Mutating a minibinder against a DUF2199 domain-containing protein

A tryptophan on one of the target's strands, with a phenylalanine close by, marks the site on this DUF2199 domain-containing protein where a 74-residue minibinder rests a helix. Nothing here is measured in a lab: all structures and effects on binding come from computer prediction.

Target: MDGQGRAMWKCGICAQEHDGLATVFGAEAPDPWLQAPPAAREGGELNADMCVLNIEGEWHYFLRGHIEIPVTDAPGDVFAWSAWVSLSEDNMQQIAHHWENPARAFLAPMFGWLCNELPYETSTMSIPALVHNREPGLVPAIQLDPSVDHPLVKEQRTGIALHRLAEINQVVLG

Starting binder: MSDFLEFLYVETEAQARGESDRPGRSTGRLTKTQVEQDLAHLLKKYADASPEEQLEALRRFFRFAYGIDLDDYL

The predicted pose of the binder on its target:
Amino acid sequence: MDGQGRAMWKCGICAQEHDGLATVFGAEAPDPWLQAPPAAREGGELNADMCVLNIEGEWHYFLRGHIEIPVTDAPGDVFAWSAWVSLSEDNMQQIAHHWENPARAFLAPMFGWLCNELPYETSTMSIPALVHNREPGLVPAIQLDPSVDHPLVKEQRTGIALHRLAEINQVVLG
Amino acid sequence: MSDFLEFLYVETEAQARGESDRPGRSTGRLTKTQVEQDLAHLLKKYADASPEEQLEALRRFFRFAYGIDLDDYL
């Protein structure tokens, strides 16, 4: 039976075999879009990668990327949150201009704010981030400000064990 | 269980590739340098903050985004 990215391994922490762990969980839209009234959504735009929304008379721009987190006890494995970052209008215009151009990988990193609540004990909204554009075929990489005291930031800095990835799978997929 | 969990899903390989059929086109002109635009985006968040909070936000920003210790220039 075909498993979605499943691999068998034995957890060094809990001594259980973990099978079929998903390695990327995505948010379908930035939280401001999800919380917006229908009229605001009708005036905005959302596709799989970009979001434009008017909030209280101001235009806001969001880009989806991967918050990559190394899996420390499975060499070569990376977990990712697929999440949305608020960017300036000019930065979004640059991305749109280069959307299909490999040269987008050479754009300077772009400052923004994380715009999804992810399942951590404290809010993940508005964590400062740098968006690193990558070649077409890869969504941008999201680097969280390592000076921020937050469990998500710590996990990105240090990586997570497979047991923690299994916990995340349990929380999200339940 | 938190309401935000119902909006999380296992991302497909197609989604991981970031290949939307119709990426948005910009009609605006780039009018500011990268630093100016990033700084404007930062300070918009801190518009109602005290001067002390704004200064600390600037210190963190320059260190994180540009590797610059702002105190070397004060």

That tryptophan is the target's Trp113, and its neighbor is Phe111. The binder's second and third helices cover this region, while its short strand pairs with the target's backbone around Gly26. Every mutation is in the binder, and each mutant is compared with the baseline, the best design so far, beginning with the starting sequence.

The first mutant is L8E + R60Y. Leu8, on the binder's strand, sits against the target's Ala27, Pro119 and Val172, while Arg60 in the third helix only grazes the target. Predicted binding is greatly reduced, and no reliable pose emerges. A charge in that greasy patch is the likely problem, though the two mutations are not separated.

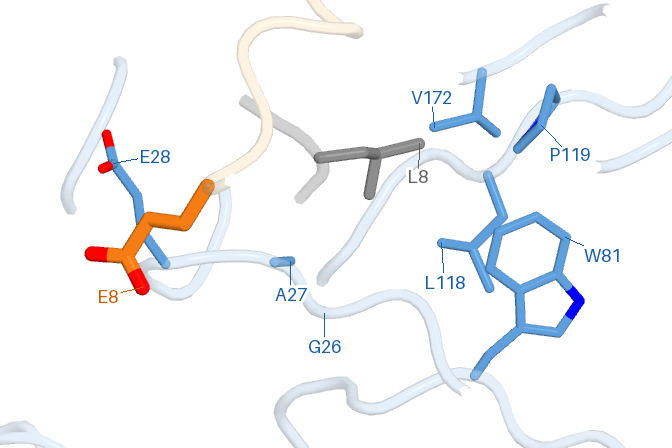
L8E near the target's Ala27, Pro119 and Val172, with the old side chain gray, the new one orange and target residues blue. The close-ups each come from a single predicted structure, whose polar contacts are dashed; the description keeps to bonds found in a majority of the models.

Y46S shrinks a second-helix tyrosine that leans on the target's Trp113. The mutant is inferior by the score. Serine makes no lasting target contact, probably because it is too short to reach the indole ring.

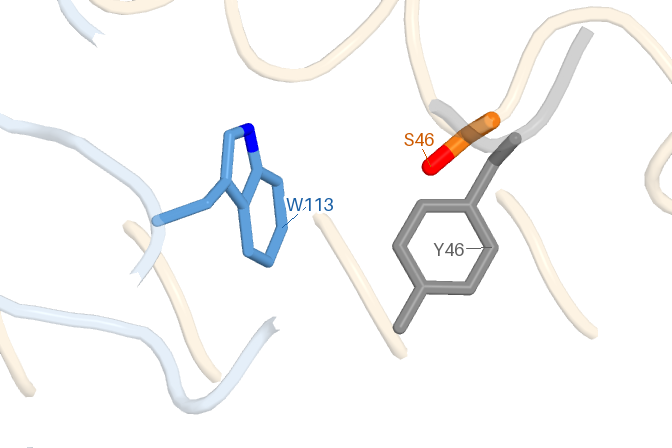
Y46S beside the target's Trp113.

In R22K + F61W, the binder's loop residue Arg22 starts out brushing the target's Asn47, and Phe61 in the third helix lies against the target's Phe111. Predicted binding is reduced, and the binder cannot be placed with confidence. Tryptophan may be too bulky here, but the lysine could contribute.

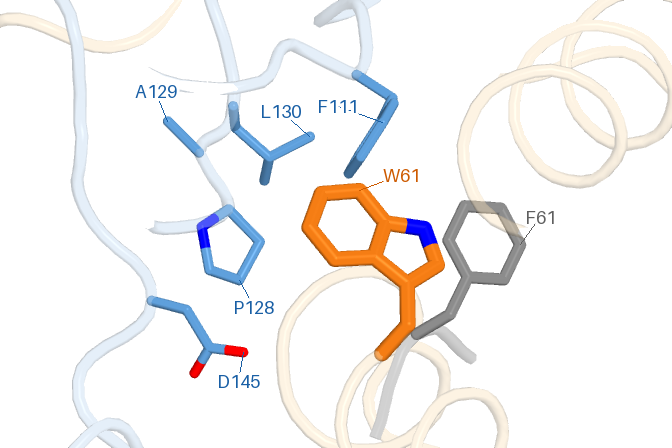
F61W with the target's Phe111, Pro128, Ala129 and Leu130.

F64L changes a third-helix ring nestled among the target's Pro128 to Leu130 and Gln143 to Pro146. This one is far inferior by the score and has no trustworthy pose. Leucine is still hydrophobic, so the pocket appears to need the size and flat shape of the ring.

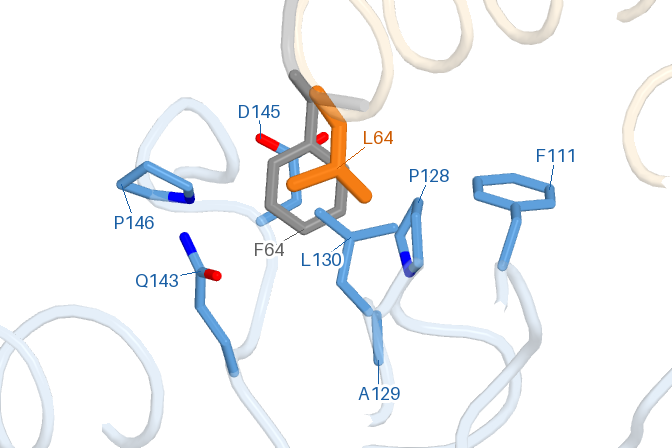
F64L among the target's Pro128, Leu130, Gln143 and Pro146.

L30T alters a loop leucine touching the target's Asp90 and Gln94. Predicted binding is improved, making this the new baseline. Thr30 stays against Asp90, and the binder's Lys32 gains a salt bridge to that aspartate. A small polar side chain plausibly suits this polar surface better than leucine.

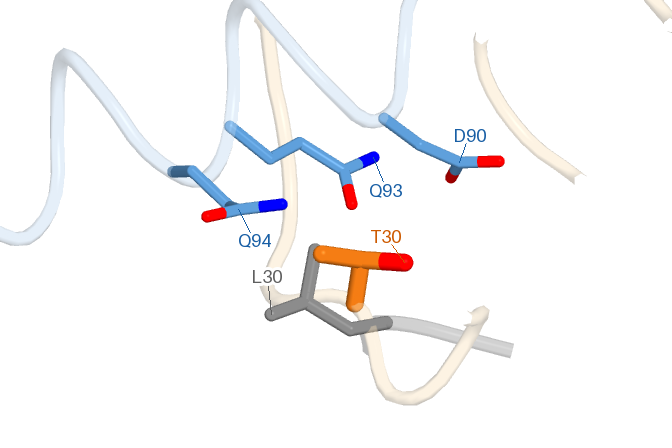
L30T with the target's Asp90, Gln93 and Gln94.

E19D shortens a loop glutamate that skims the target's Asp49 and Gly137. Predicted binding is essentially unchanged, so the baseline stays. Aspartate keeps the charge and a faint contact with Asp49, leaving little to gain or lose.

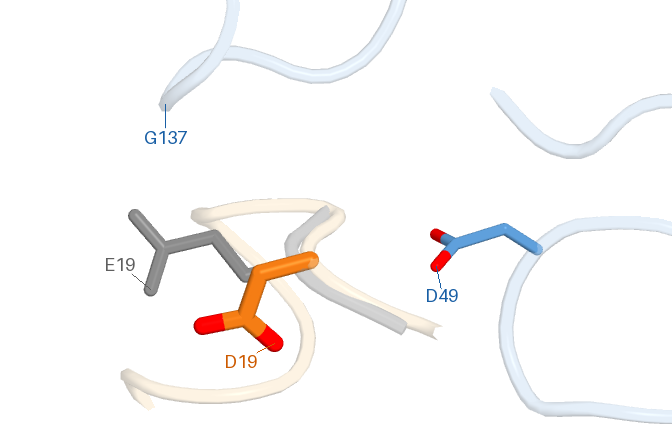
E19D near the target's Asp49 and Gly137.

F61Y adds a hydroxyl to the binder ring that meets the target's Phe111. The result is superior by the score and is carried forward. The ring contact persists, and backbone hydrogen bonds appear elsewhere, from the binder's Asp21 to the target's Asn47 and the binder's Gln37 to the target's Ser88. The local contacts do not explain the gain.

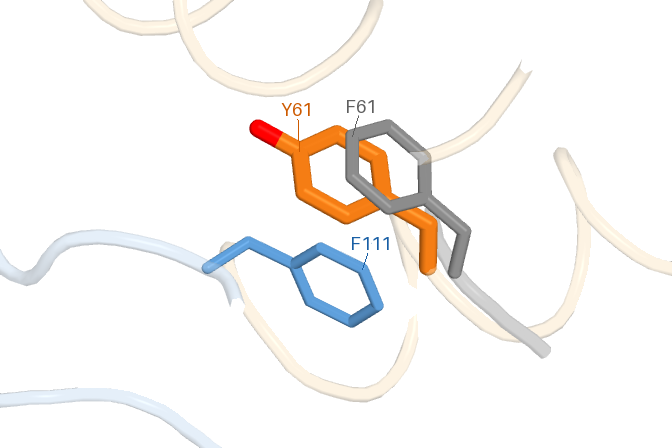
F61Y next to the target's Phe111.

K45S + A65L involves both of these helices. The binder's Lys45 lies along the target's Trp113 and hydrogen bonds to its Ser126, while the binder's Ala65 touches the target's Leu130. Predicted binding is sharply reduced. Ser45 hydrogen bonds to Trp113 but no longer reaches Ser126, Leu65 still meets Leu130, and the binder's Asp38 loses its bond to the target's Phe111 backbone. Lost reach, added bulk or both could be unsettling the helices.

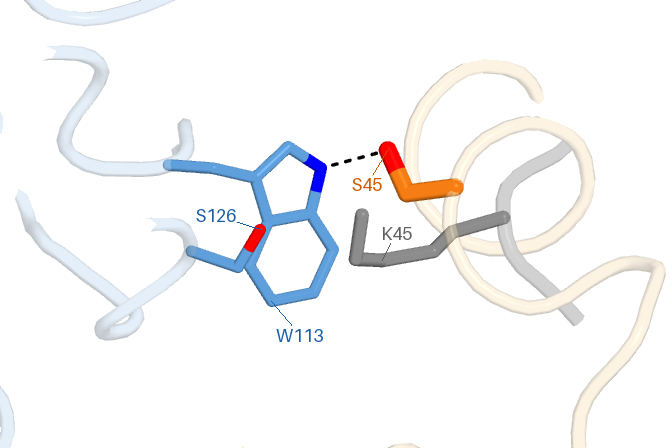
K45S with the target's Trp113 and Ser126.

R22A trims a loop arginine that now touches the target's Ala96 and Trp99 and hydrogen bonds to the Ala96 backbone. By the score it is about level, and it is not kept. Alanine settles against the target's Met50 and Ala96, which may offset what is lost.

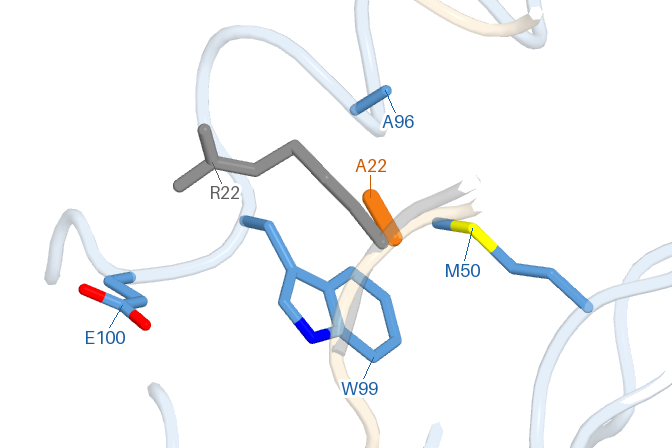
R22A among the target's Met50, Ala96 and Trp99.

H41W enlarges a second-helix histidine that touches the target's Ser86, Leu87, Ser88 and Trp113, hydrogen bonding to both the side chain and backbone of Ser86. The mutant is far inferior by the score. Tryptophan keeps the same neighbors but loses the hydrogen bonds, suggesting that filling the space is not enough.

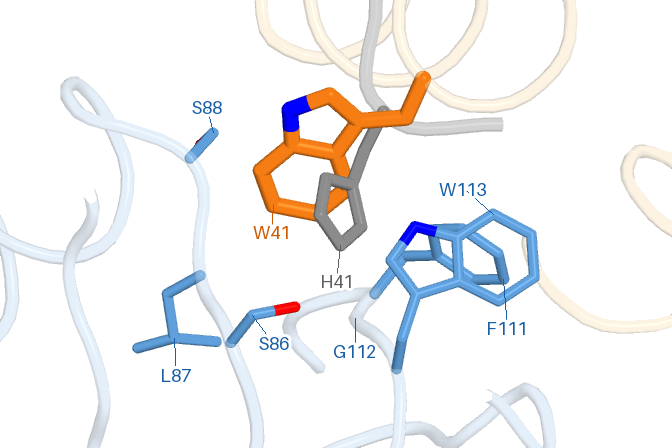
H41W with the target's Ser86, Leu87, Ser88 and Trp113.

E19D comes up again, now on the baseline carrying F61Y, where the glutamate still only skirts the target's Asp49 and Gly137. Predicted binding holds roughly steady and the baseline stands. Aspartate remains marginal to the interface, and a few neighboring loop contacts drop out at no evident cost.

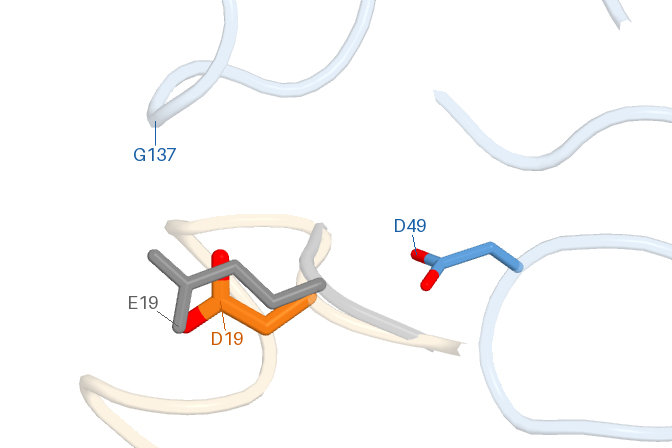
E19D alongside the target's Asp49 and Gly137.

L42A cuts back a second-helix leucine that spans the target's Phe111 and Trp113. Predicted binding is heavily reduced. Alanine reaches only Phe111, presumably leaving a gap beside the tryptophan.

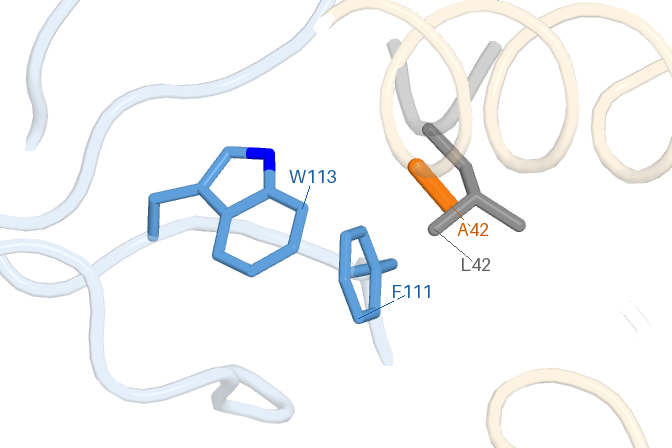
L42A with the target's Phe111 and Trp113.

R25Q + R29M replaces two loop arginines. Arg25 touches the target's Val52 and Trp59 and bonds to its Gly43 backbone, while Arg29 touches and hydrogen bonds to its His97. Predicted binding is about unchanged, and neither mutation is adopted. Gln25 has no stable partner and Met29 still rests on His97, so these arginines seem to add little as a pair.

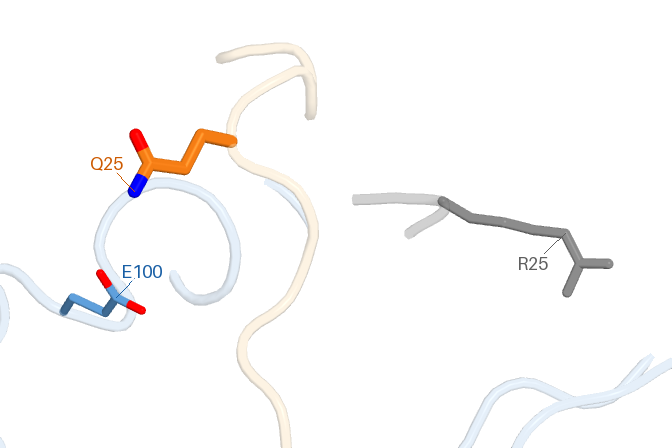
R25Q shown with the target's Glu100.

F7Y + S26P changes two loop positions: the binder's Phe7 contacts the target's Leu34, and its Ser26 lightly brushes the target's Met92 and Ala96. Predicted binding is improved, and both mutations join the baseline. Tyr7 keeps the Leu34 contact, while Pro26 tucks against the target's Tyr61, Glu89, Met92 and Gln93. Proline may fill that niche and stiffen the loop, though neither mutation is tested alone.

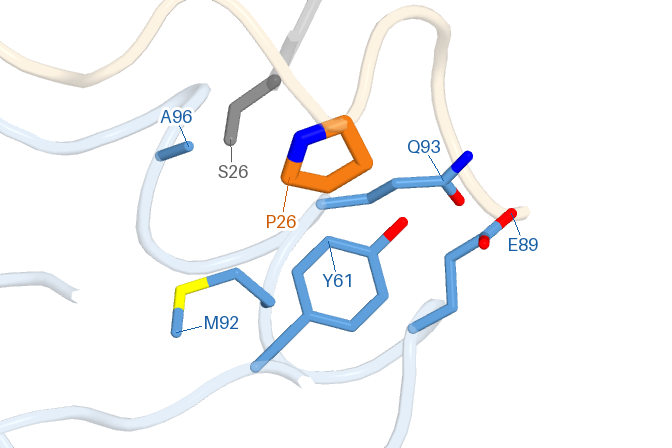
S26P among the target's Tyr61, Glu89, Met92 and Gln93.

F4Y adds a hydroxyl near the binder's N-terminus, where Phe4 rests on the target's Glu117 and Leu118. By the score, it is far inferior. Tyrosine leaves Leu118, contacts the target's Asp31 and hydrogen bonds to its Gln35. The hydroxyl may draw the ring out of its hydrophobic seat, a loss the new bond does not repay.

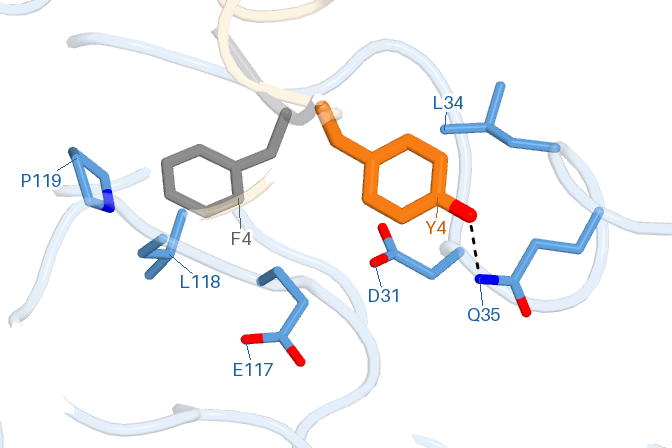
F4Y with the target's Asp31, Gln35, Glu117 and Leu118.

H41V puts a small branched side chain in place of the histidine bonded to the target's Ser86. Predicted binding is strongly reduced. Valine touches only the target's Trp113, losing the whole stretch from Ser86 to Ser88. Since larger and smaller replacements both lose the Ser86 bonds, histidine's polar ring is probably what matters.

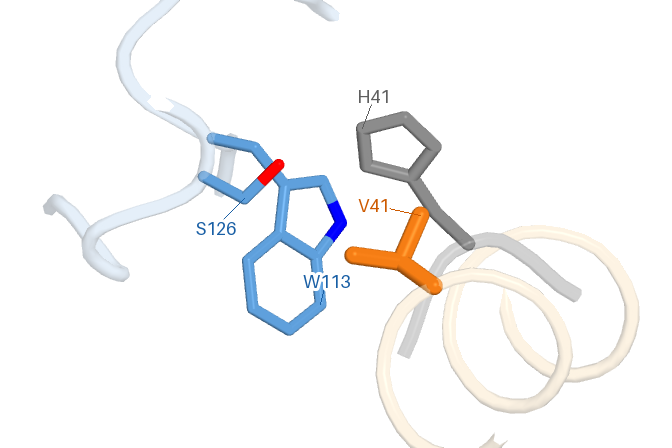
H41V near the target's Trp113 and Ser126.

P26D places a charge at the loop proline seated against the target's Tyr61, Glu89, Met92 and Gln93. It is inferior by the score and is dropped. Aspartate moves over to the target's Ala96 and His97, hydrogen bonding to the latter. Vacating the niche, perhaps with repulsion from Glu89, likely outweighs that bond.

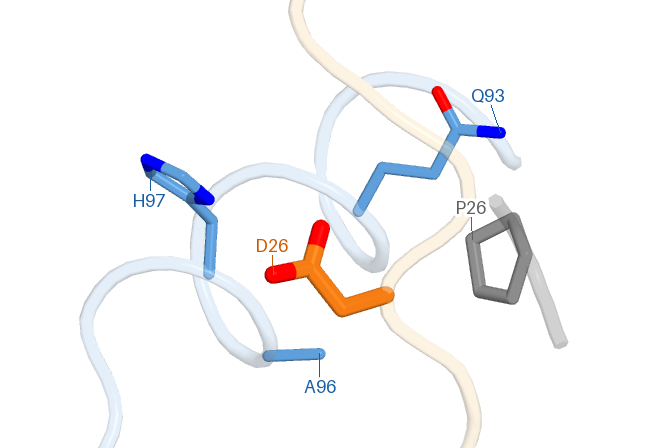
P26D with the target's Gln93, Ala96 and His97.

The best design overall carries F7Y + S26P + L30T + F61Y. It is far superior to the start by the score, and its modelled interface is confident.

Final binder: MSDFLEYLYVETEAQARGESDRPGRPTGRTTKTQVEQDLAHLLKKYADASPEEQLEALRRYFRFAYGIDLDDYL

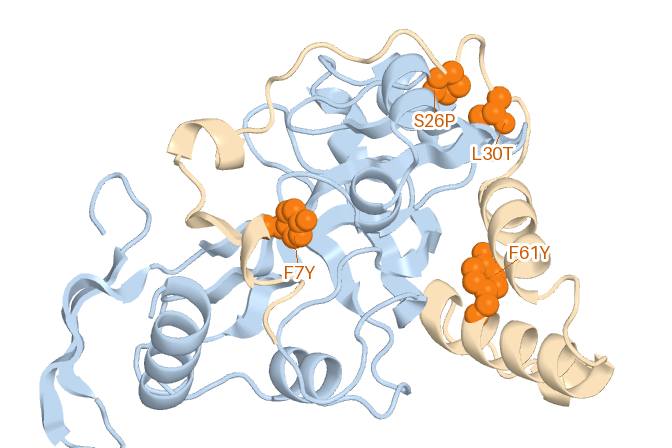
The final complex, with the target pale blue, the binder pale orange and the side chains that differ from the start as orange spheres.

The predictions favor a binder that covers the target's Phe111 and Trp113 with substantial side chains: leucine at binder position 42 and tyrosine at 46 and 61. They favor histidine at 41 for bonding to the target's Ser86, and phenylalanine at both 64 and 4. Around the target's Met92 and Asp90, the loop does best with proline at 26 and a small polar residue at 30. Leu8 and Lys45 of the binder are worth keeping, though each is changed only in a double mutant. Its Glu11, salt-bridged to the target's Arg64, and its strand pairing persist but are not directly tested. Binder positions 19 and 22, and 25 and 29 together, tolerate the changes tried. The predictions argue against shrinking the hydrophobic anchors, putting aspartate at 26, or assuming that a hydroxyl welcome on one ring will suit another.